# Designing a minibinder against Mucin-6

The target is human Mucin-6 (MUC6).

Target sequence: GHCSLEGGSFVTTFDARPYRFHGTCTYILLQSPQLPEDGALMAVYDKSGVSHSETSLVAVVYLSRQDKIVISQDEVVTNNGEAKWLPYKTRNITVFRQTSTHLQMATSFGLELVVQLRPIFQAYVTVGPQFRGQTRGLCGNFNGDTTDDFTTSMGIAEGTASLFVDSWRAGNCPAALERETDPCS

Starting binder: SMKRIRVYIEVEGDPEKIEEAAEKIKEIAKELGVPVIVYVREEDGKTVVVILVEGDEEKVKEFVERVREILKELGAKVEVEEEEL

Computed backbone of the complex, before any changes:
């Protein structure tokens, strides 16, 4: 299964359902019982700096009981708040530079993350077949059916991306006024 | 000298009431200046809300106390785990 986070807040789910949203928050990309130690993959979005209505990916976070690995657009990788030299290895996770512009997080539990650092910060999530029907979050449920990929954190299938995405917010968001229109654009 | 901790608060209960409380919980985190992550997980067919908070021990413990009171009023089942950072 493949999920992508591209351009300005474009997402394609594991079931190939594309959507776009605008938001400045941390969101749950992927949860699954297949991720050890209550693991979750999260994405951080912020204003892209040109227009108030434009948002883009600024970091990807893998969170578990053991680790809080952050890969950010400043090209720094941290675990539990400490900067790490690449290649960086734990028991189950290796983070390494794939190319001059791409980092990769490989795991022993069927999750792979590739982060494009330049020219635009983008992320590509790959999960093994054991994840089928067992995922939740912005990457959808990986059940082969796009009609329920917009399932909220409360288990409700929505018809619009906005309600679905809002349900997966996971952190302190910027003040709502920063998401309002730019009065001087 | 200042001790930093990470606390996981795991909550089972009425999902609608827990979702309603989530915004208040995030407001408390903002007031105390502690970073918080609130997300939903499924365990054995049950919805579990996880509240992860970390920071200065004194502020985090105040956060946990205030959040436990809110959750108690909702009749939610709560488990708390603390880790030193």
């Amino acid at each position: 299964g493949h999920c992508s986070l591209e351009g300005g807040s474009f997402v394609t789910t594991f079931d190939a359902r594309p959507y776009r949203f605008h938001g400045t928050c941390t969101y749950i990309l992927l949860q699954s019982p297949q991720l050890p130690e209550d693991g979750a993959l999260m994405a951080v979005y912020d204003k892209s700096g040109v227009s108030h209505s434009e948002t883009s990916l600024v970091a990807v976070v893998y969170l578990s009981r053991q680790d809080k690995i952050v890969i950010s657009q400043d090209e720094v990788v941290t675990n539990n708040g400490e900067a790490k030299w690449l290649p960086y290895k734990t028991r189950n996770i290796t983070v390494f530079r794939q190319t001059s512009t791409h980092l990769q997080m490989a795991t022993s539990f069927g999750l792979e993350l590739v982060v494009q650092l330049r020219p635009i910060f983008q992320a590509y999530v790959t999960v093994g077949p054991q994840f089928r029907g067992q995922t939740r979050g912005l990457c959808g449920n990986f059940n082969g059916d796009t009609t329920d990929d917009f399932t909220t954190s409360m288990g409700i299938a929505e018809g619009t991306a906005s309600l679905f995405v809002d349900s997966w917010r996971a952190g302190n968001c910027p003040a709502a006024l920063e998401r309002e229109t730019d009065p001087c654009s | 000298s200042m001790k930093r901790i990470r606390v996981y608060i795991e909550v089972e209960g009425d999902p609608e009431k827990i979702e309603e409380a989530a915004e208040k919980i995030k407001e408390i985190a903002k007031e105390l200046g502690v970073p918080v992550i609130v997300y939903v997980r499924e365990e054995d067919g049950k919805t579990v809300v996880v509240i992860l908070v970390e920071g200065d021990e004194e502020k985090v413990k105040e956060f946990v106390e205030r959040v436990r009171e809110i959750l108690k009023e909702l009749g939610a089942k709560v488990e708390v785990e603390e880790e030193e950072l």

All structures and binding changes here are computed predictions, not laboratory measurements.

## Mutant 1

Binder Arg6 hydrogen-bonds to target Asn80, while binder Ala29 has no steady contact. What is the expected affinity change for Arg6Asp with Ala29Tyr?

Prediction: A decrease. The mutant cannot be placed reliably, so its contacts offer no explanation. The starting design remains the incumbent, the best so far.

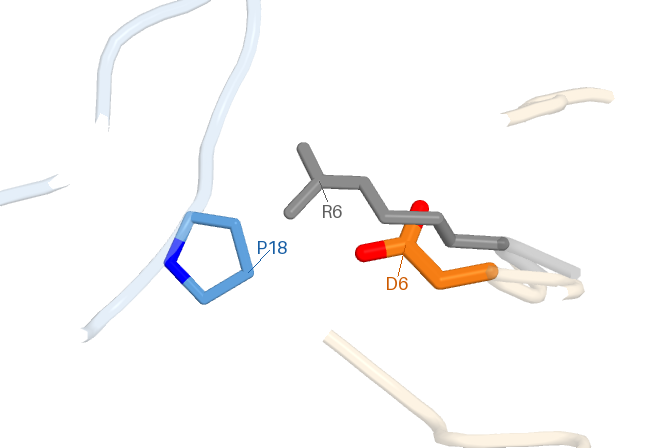
Arg6Asp near target Pro18, with the old binder overlaid on the new pose (old side chain gray, new orange, target blue). Here and below, any dashes link polar atoms that lie close in one sampled model; the description keeps to bonds found in a majority of the models.

## Mutant 2

Binder Tyr39 rests on target Ile28 and Met42, and binder Glu81 forms a salt bridge with target Arg65. Gain, loss or no change from Tyr39Phe with Glu81Trp?

Prediction: Loss. The binding geometry is uncertain, but tryptophan cannot keep the salt bridge, which may contribute.

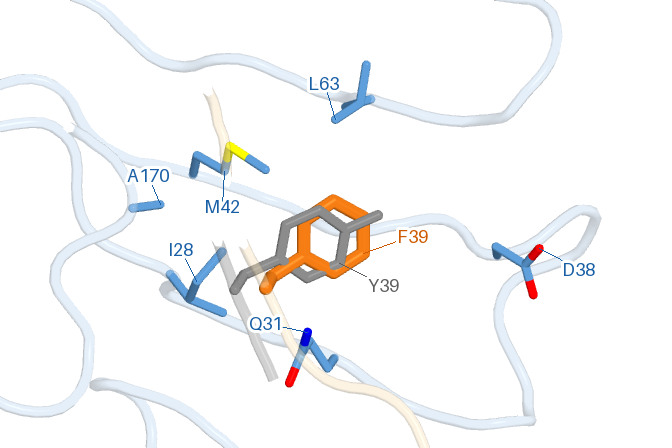
Tyr39Phe among target Ile28, Met42 and Leu63.

## Mutant 3

On the binder's second strand, Ile37 touches target Met42 and Ala170, and Tyr39 touches target Ile28 and Met42. Could Ile37Leu with Tyr39Phe give a tighter hold?

Prediction: Yes, a much tighter hold, and this becomes the incumbent. Both positions keep their partners, with Leu37 adding target Thr26 and Phe39 adding target Leu63 and Ala170. Together they probably fit this largely hydrophobic patch better.

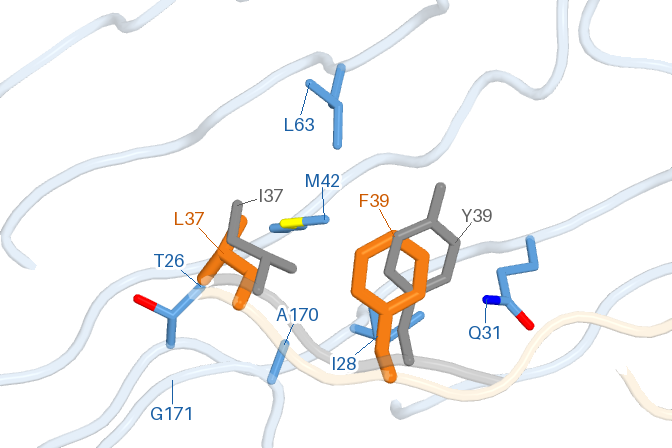
Ile37Leu and Tyr39Phe with target Thr26, Ile28, Met42, Leu63 and Ala170.

## Mutant 4

Binder Leu37 and Phe39 cover that patch, and Val40 touches target Ser153. Binder Glu10 pairs with target Arg65 near the like-charged target Asp38, and Glu54 pairs with target Lys68. Would Glu10Asn, Leu37Tyr, Phe39Ile, Val40Asn and Glu54Asp together change binding?

Prediction: No, essentially no difference, so the incumbent stays. Tyr37 hydrogen-bonds to target Lys68 and Glu178, and Asp54 keeps the salt bridge. However, Asn10 has no steady partner, Ile39 retains only target Ile28, and Asn40 loses target Ser153. Gains and losses may cancel.

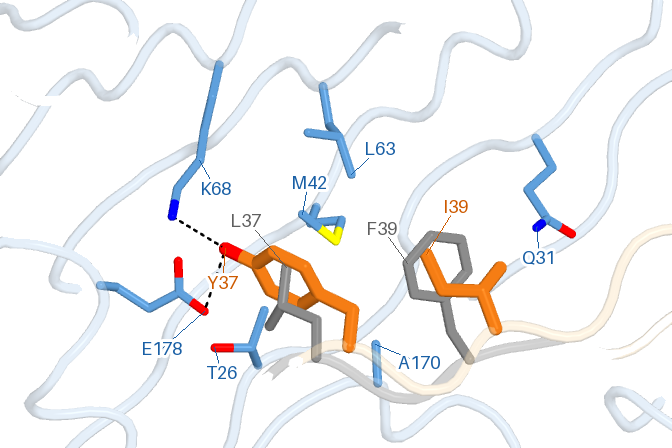
Leu37Tyr and Phe39Ile with target Met42, Leu63, Lys68 and Glu178.

## Mutant 5

Binder Phe39 sits against target Ile28, Met42, Leu63 and Ala170. Would swapping the incumbent for Phe39Trp improve our hit?

Prediction: No, a slight setback. Trp39 keeps the same partners, but binder Leu37 loses target Ala170. The larger ring may crowd its neighbor.

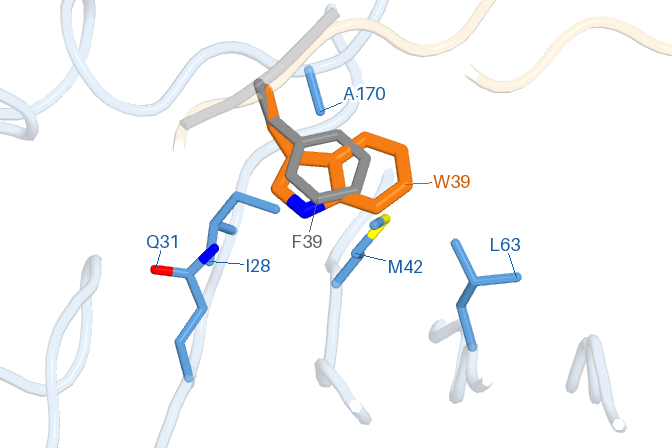
Phe39Trp among target Ile28, Met42, Leu63 and Ala170.

## Mutant 6

Binder Tyr8, on the first strand, hydrogen-bonds to the backbone of target Ser64 and leans on target Arg65. Binder Lys26, on the first helix, contacts target Asn172, and Leu37 touches target Thr26, Met42 and Ala170. Binder Glu23 and Pro35 lack steady contacts. Before we order Tyr8Trp, Glu23Leu, Lys26Glu, Pro35Glu and Leu37Phe, does the combination hurt binding?

Prediction: No, it helps, and all five mutations carry forward. Trp8 lies across target Leu63, Ser64 and Arg65, and Glu35 forms a salt bridge with target Lys68. Phe37 keeps leucine's partners, Glu26 only grazes the loop around target Asn172, and Leu23 has no steady contact. The broader ring at 8 and the new charge pair are plausible contributors, though neither is tested alone.

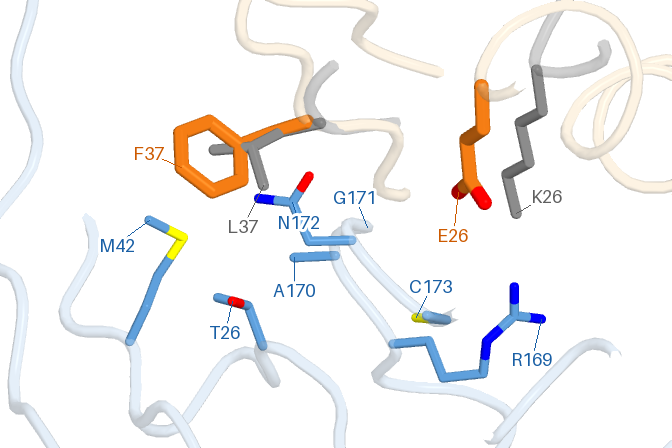
Leu37Phe and Lys26Glu with target Thr26, Met42, Ala170 and Asn172.

## Mutant 7

Binder Trp8 spans target Leu63 to Arg65, and Glu54, on the binder's third strand, pairs with target Lys68. What is the expected affinity change for Trp8Tyr with Glu54Tyr?

Prediction: A large decrease. Tyr8 touches only target Arg65, while Tyr54 lies against target Leu63 and Lys68 without a salt bridge. Either the smaller ring at 8 or the missing charge could be responsible.

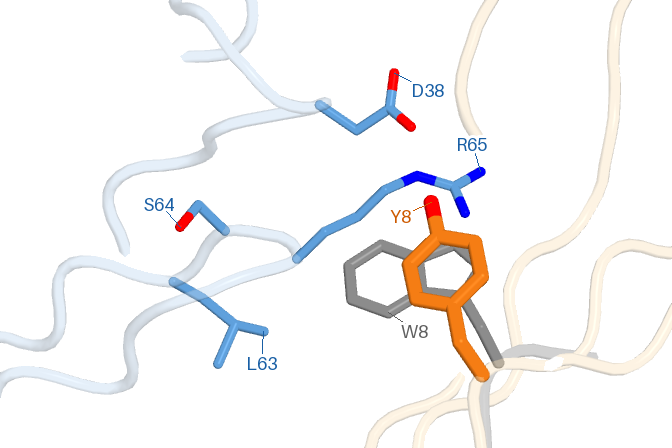
Trp8Tyr beside target Asp38, Leu63, Ser64 and Arg65.

## Mutant 8

Binder Val40 touches target Ser153 and hydrogen-bonds through its backbone to target Gln31, while Trp8 covers target Leu63 to Arg65. Gain, loss or no change from Trp8Tyr with Val40Tyr?

Prediction: A large loss. Tyr40 keeps valine's contacts and adds target Met154. Tyr8 bonds to the backbone of target Ser64 but loses target Leu63. That points toward position 8, although bulk at 40 may also cost something.

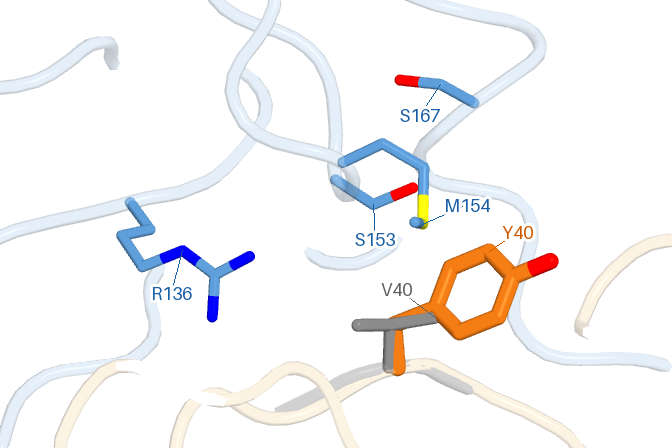
Val40Tyr near target Arg136, Ser153, Met154 and Ser167.

## Mutant 9

Binder Arg6 bonds to target Asn80, Trp8 covers target Leu63 to Arg65, and Glu54 pairs with target Lys68. Could Arg6Tyr, Trp8Tyr and Glu54Thr tighten the hold?

Prediction: No, a much looser hold. No reliable bound arrangement emerges, so the cause cannot be read from contacts.

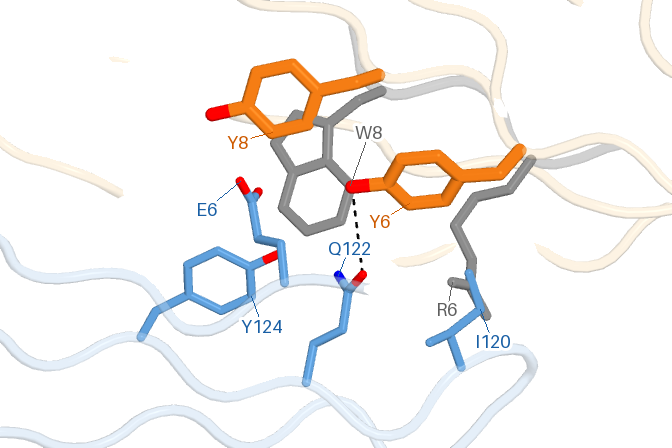
Arg6Tyr and Trp8Tyr near target Glu6, Ile120, Gln122 and Tyr124, with the old binder overlaid on the new pose.

## Mutant 10

On the binder's first helix, Glu16 has no steady contact and Glu19 just brushes target Met154. Binder Trp8 still covers target Leu63 to Arg65. Would a mutant with Trp8Tyr, Glu16Leu and Glu19Tyr bind any differently from the incumbent?

Prediction: Yes, more weakly. Tyr8 again loses target Leu63, and Leu16 only skims target Met154. Tyr19 rests on target Met154 and Arg169 and hydrogen-bonds to the target backbone at Ser167 and Arg169, perhaps offsetting part of the loss.

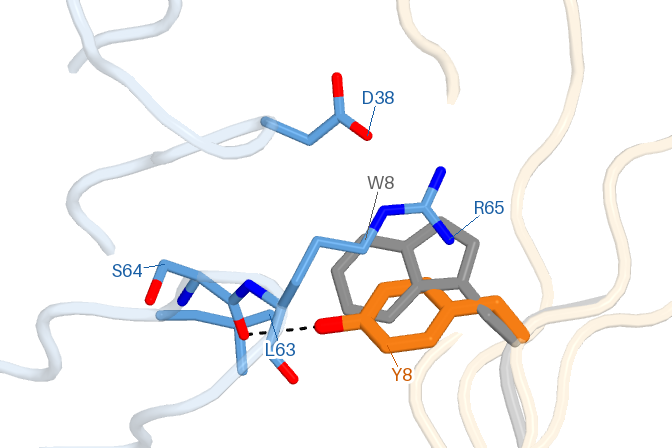
Trp8Tyr with target Asp38, Leu63, Ser64 and Arg65.

## Mutant 11

Binder Trp8 and Leu52 both touch target Leu63, while Phe37 meets target Thr26, Met42 and Ala170. Would adopting Trp8Tyr, Phe37Ile and Leu52Phe improve our hit?

Prediction: No, a large setback. Tyr8 contacts target Asp38 and Arg65, Phe52 spans target Leu63 to Arg65, and Ile37 trades target Thr26 for Leu63. Binder Phe39 loses target Leu63 and Ala170, and the backbone bond of binder Val40 moves from target Gln31 to Arg136. The second strand may be seated less favorably.

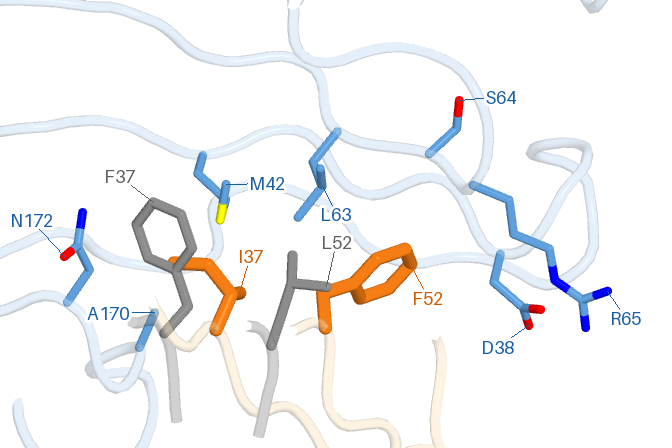
Phe37Ile and Leu52Phe with target Met42, Leu63, Ser64, Arg65 and Ala170.

## Mutant 12

Binder Phe39 touches target Ile28, Leu63 and Ala170, while Leu52, on the binder's third strand, reaches only target Leu63. Before Phe39Tyr with Leu52Trp goes on the order sheet, does it hurt binding?

Prediction: No, it helps, giving a new incumbent. Trp52 and binder Phe37 now both lie against target Leu63 and Lys68, and Tyr39 touches target Ile28, Met42 and Ala170. Broader aromatic packing may outweigh the lost salt bridge between binder Glu54 and target Lys68, though neither mutation can be credited alone.

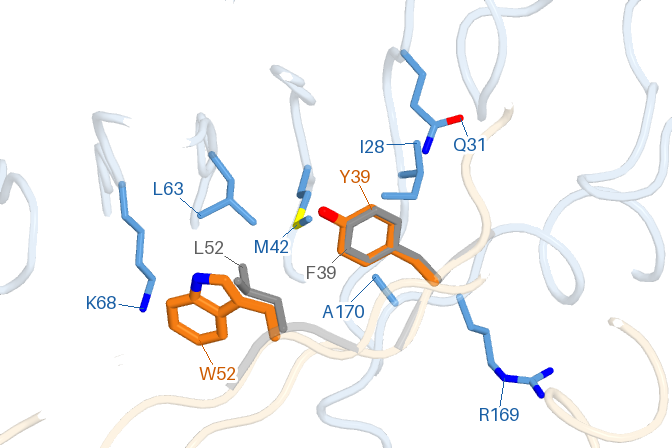
Phe39Tyr and Leu52Trp with target Ile28, Met42, Leu63, Lys68 and Ala170.

## Mutant 13

Binder Trp8 and Trp52 share target Leu63, and Tyr39 rests on target Ile28, Met42 and Ala170. What is the expected affinity change for Trp8Tyr, Tyr39Phe and Trp52Phe?

Prediction: A large decrease. Phe39 adds target Ala40 and Leu63, Phe52 leaves target Lys68 for Ser64 and Arg65, and Tyr8 bonds to target Asp38 and Arg65. Binder Glu10 loses its salt bridge, and binder Val40 again switches to target Arg136. As in mutant 11, pairing Tyr8 with Phe52 may shift the binder unfavorably.

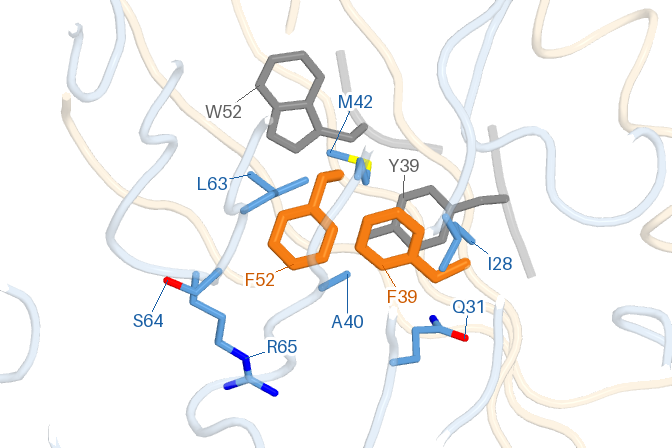
Tyr39Phe and Trp52Phe with target Ile28, Ala40, Met42, Leu63 and Arg65.

## Mutant 14

Binder Trp8 covers target Leu63 to Arg65, and Trp52 covers target Leu63 and Lys68. Gain, loss or no change from Trp8Tyr with Trp52Leu?

Prediction: A large loss. Tyr8 gives up target Leu63, and binder Leu52 and Phe37 both lack contact with target Lys68. Tyr8's bond to the backbone of target Ser64 and binder Glu54's restored salt bridge apparently cannot replace that packing.

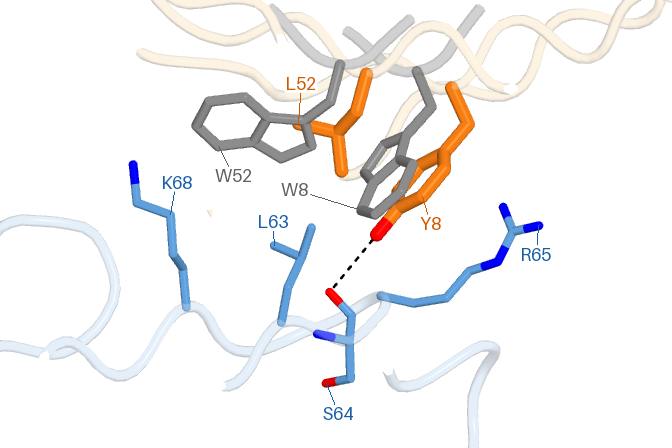
Trp8Tyr and Trp52Leu with target Leu63, Ser64, Arg65 and Lys68.

## What the predictions favor

Mutant 12 is the best design, with far better predicted binding than the start. It carries Tyr8Trp, Glu23Leu, Lys26Glu, Pro35Glu, Ile37Phe and Leu52Trp.

Final binder: SMKRIRVWIEVEGDPEKIEEAALKIEEIAKELGVEVFVYVREEDGKTVVVIWVEGDEEKVKEFVERVREILKELGAKVEVEEEEL

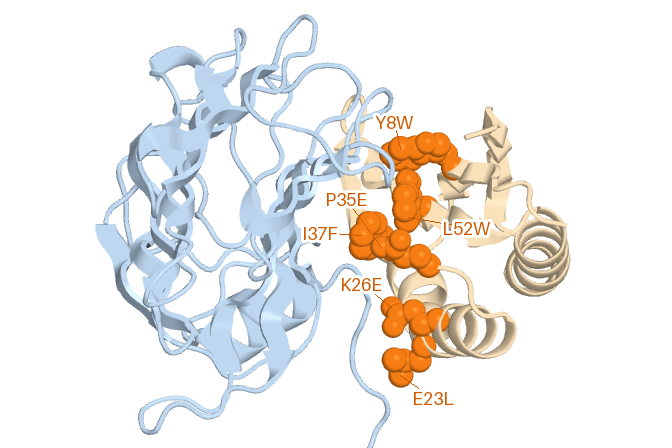
The final complex, with the target pale blue, the binder pale orange and side chains that differ from the start as orange spheres.

The predictions favor aromatic cover over target Thr26, Ile28, Met42, Leu63 and Ala170: tryptophan at binder positions 8 and 52, phenylalanine at 37, and tyrosine or phenylalanine at 39. Every mutant that returns Trp8 to tyrosine fares worse, although other mutations always accompany it.

Around this center, the best model pairs binder Glu10 and Glu81 with target Arg65, binder Glu35 with target Lys68, and binder Glu42 with target Arg136. Binder Arg6 hydrogen-bonds to target Asn80, and the backbones of binder Val38 and Val40 bond to target Ala170 and Gln31, respectively.

The predictions argue against shrinking the two tryptophans and, mildly, against tryptophan at 39. Replacing binder Arg6 or Glu81 also looks risky, though the evidence comes only from combined mutations with uncertain structures.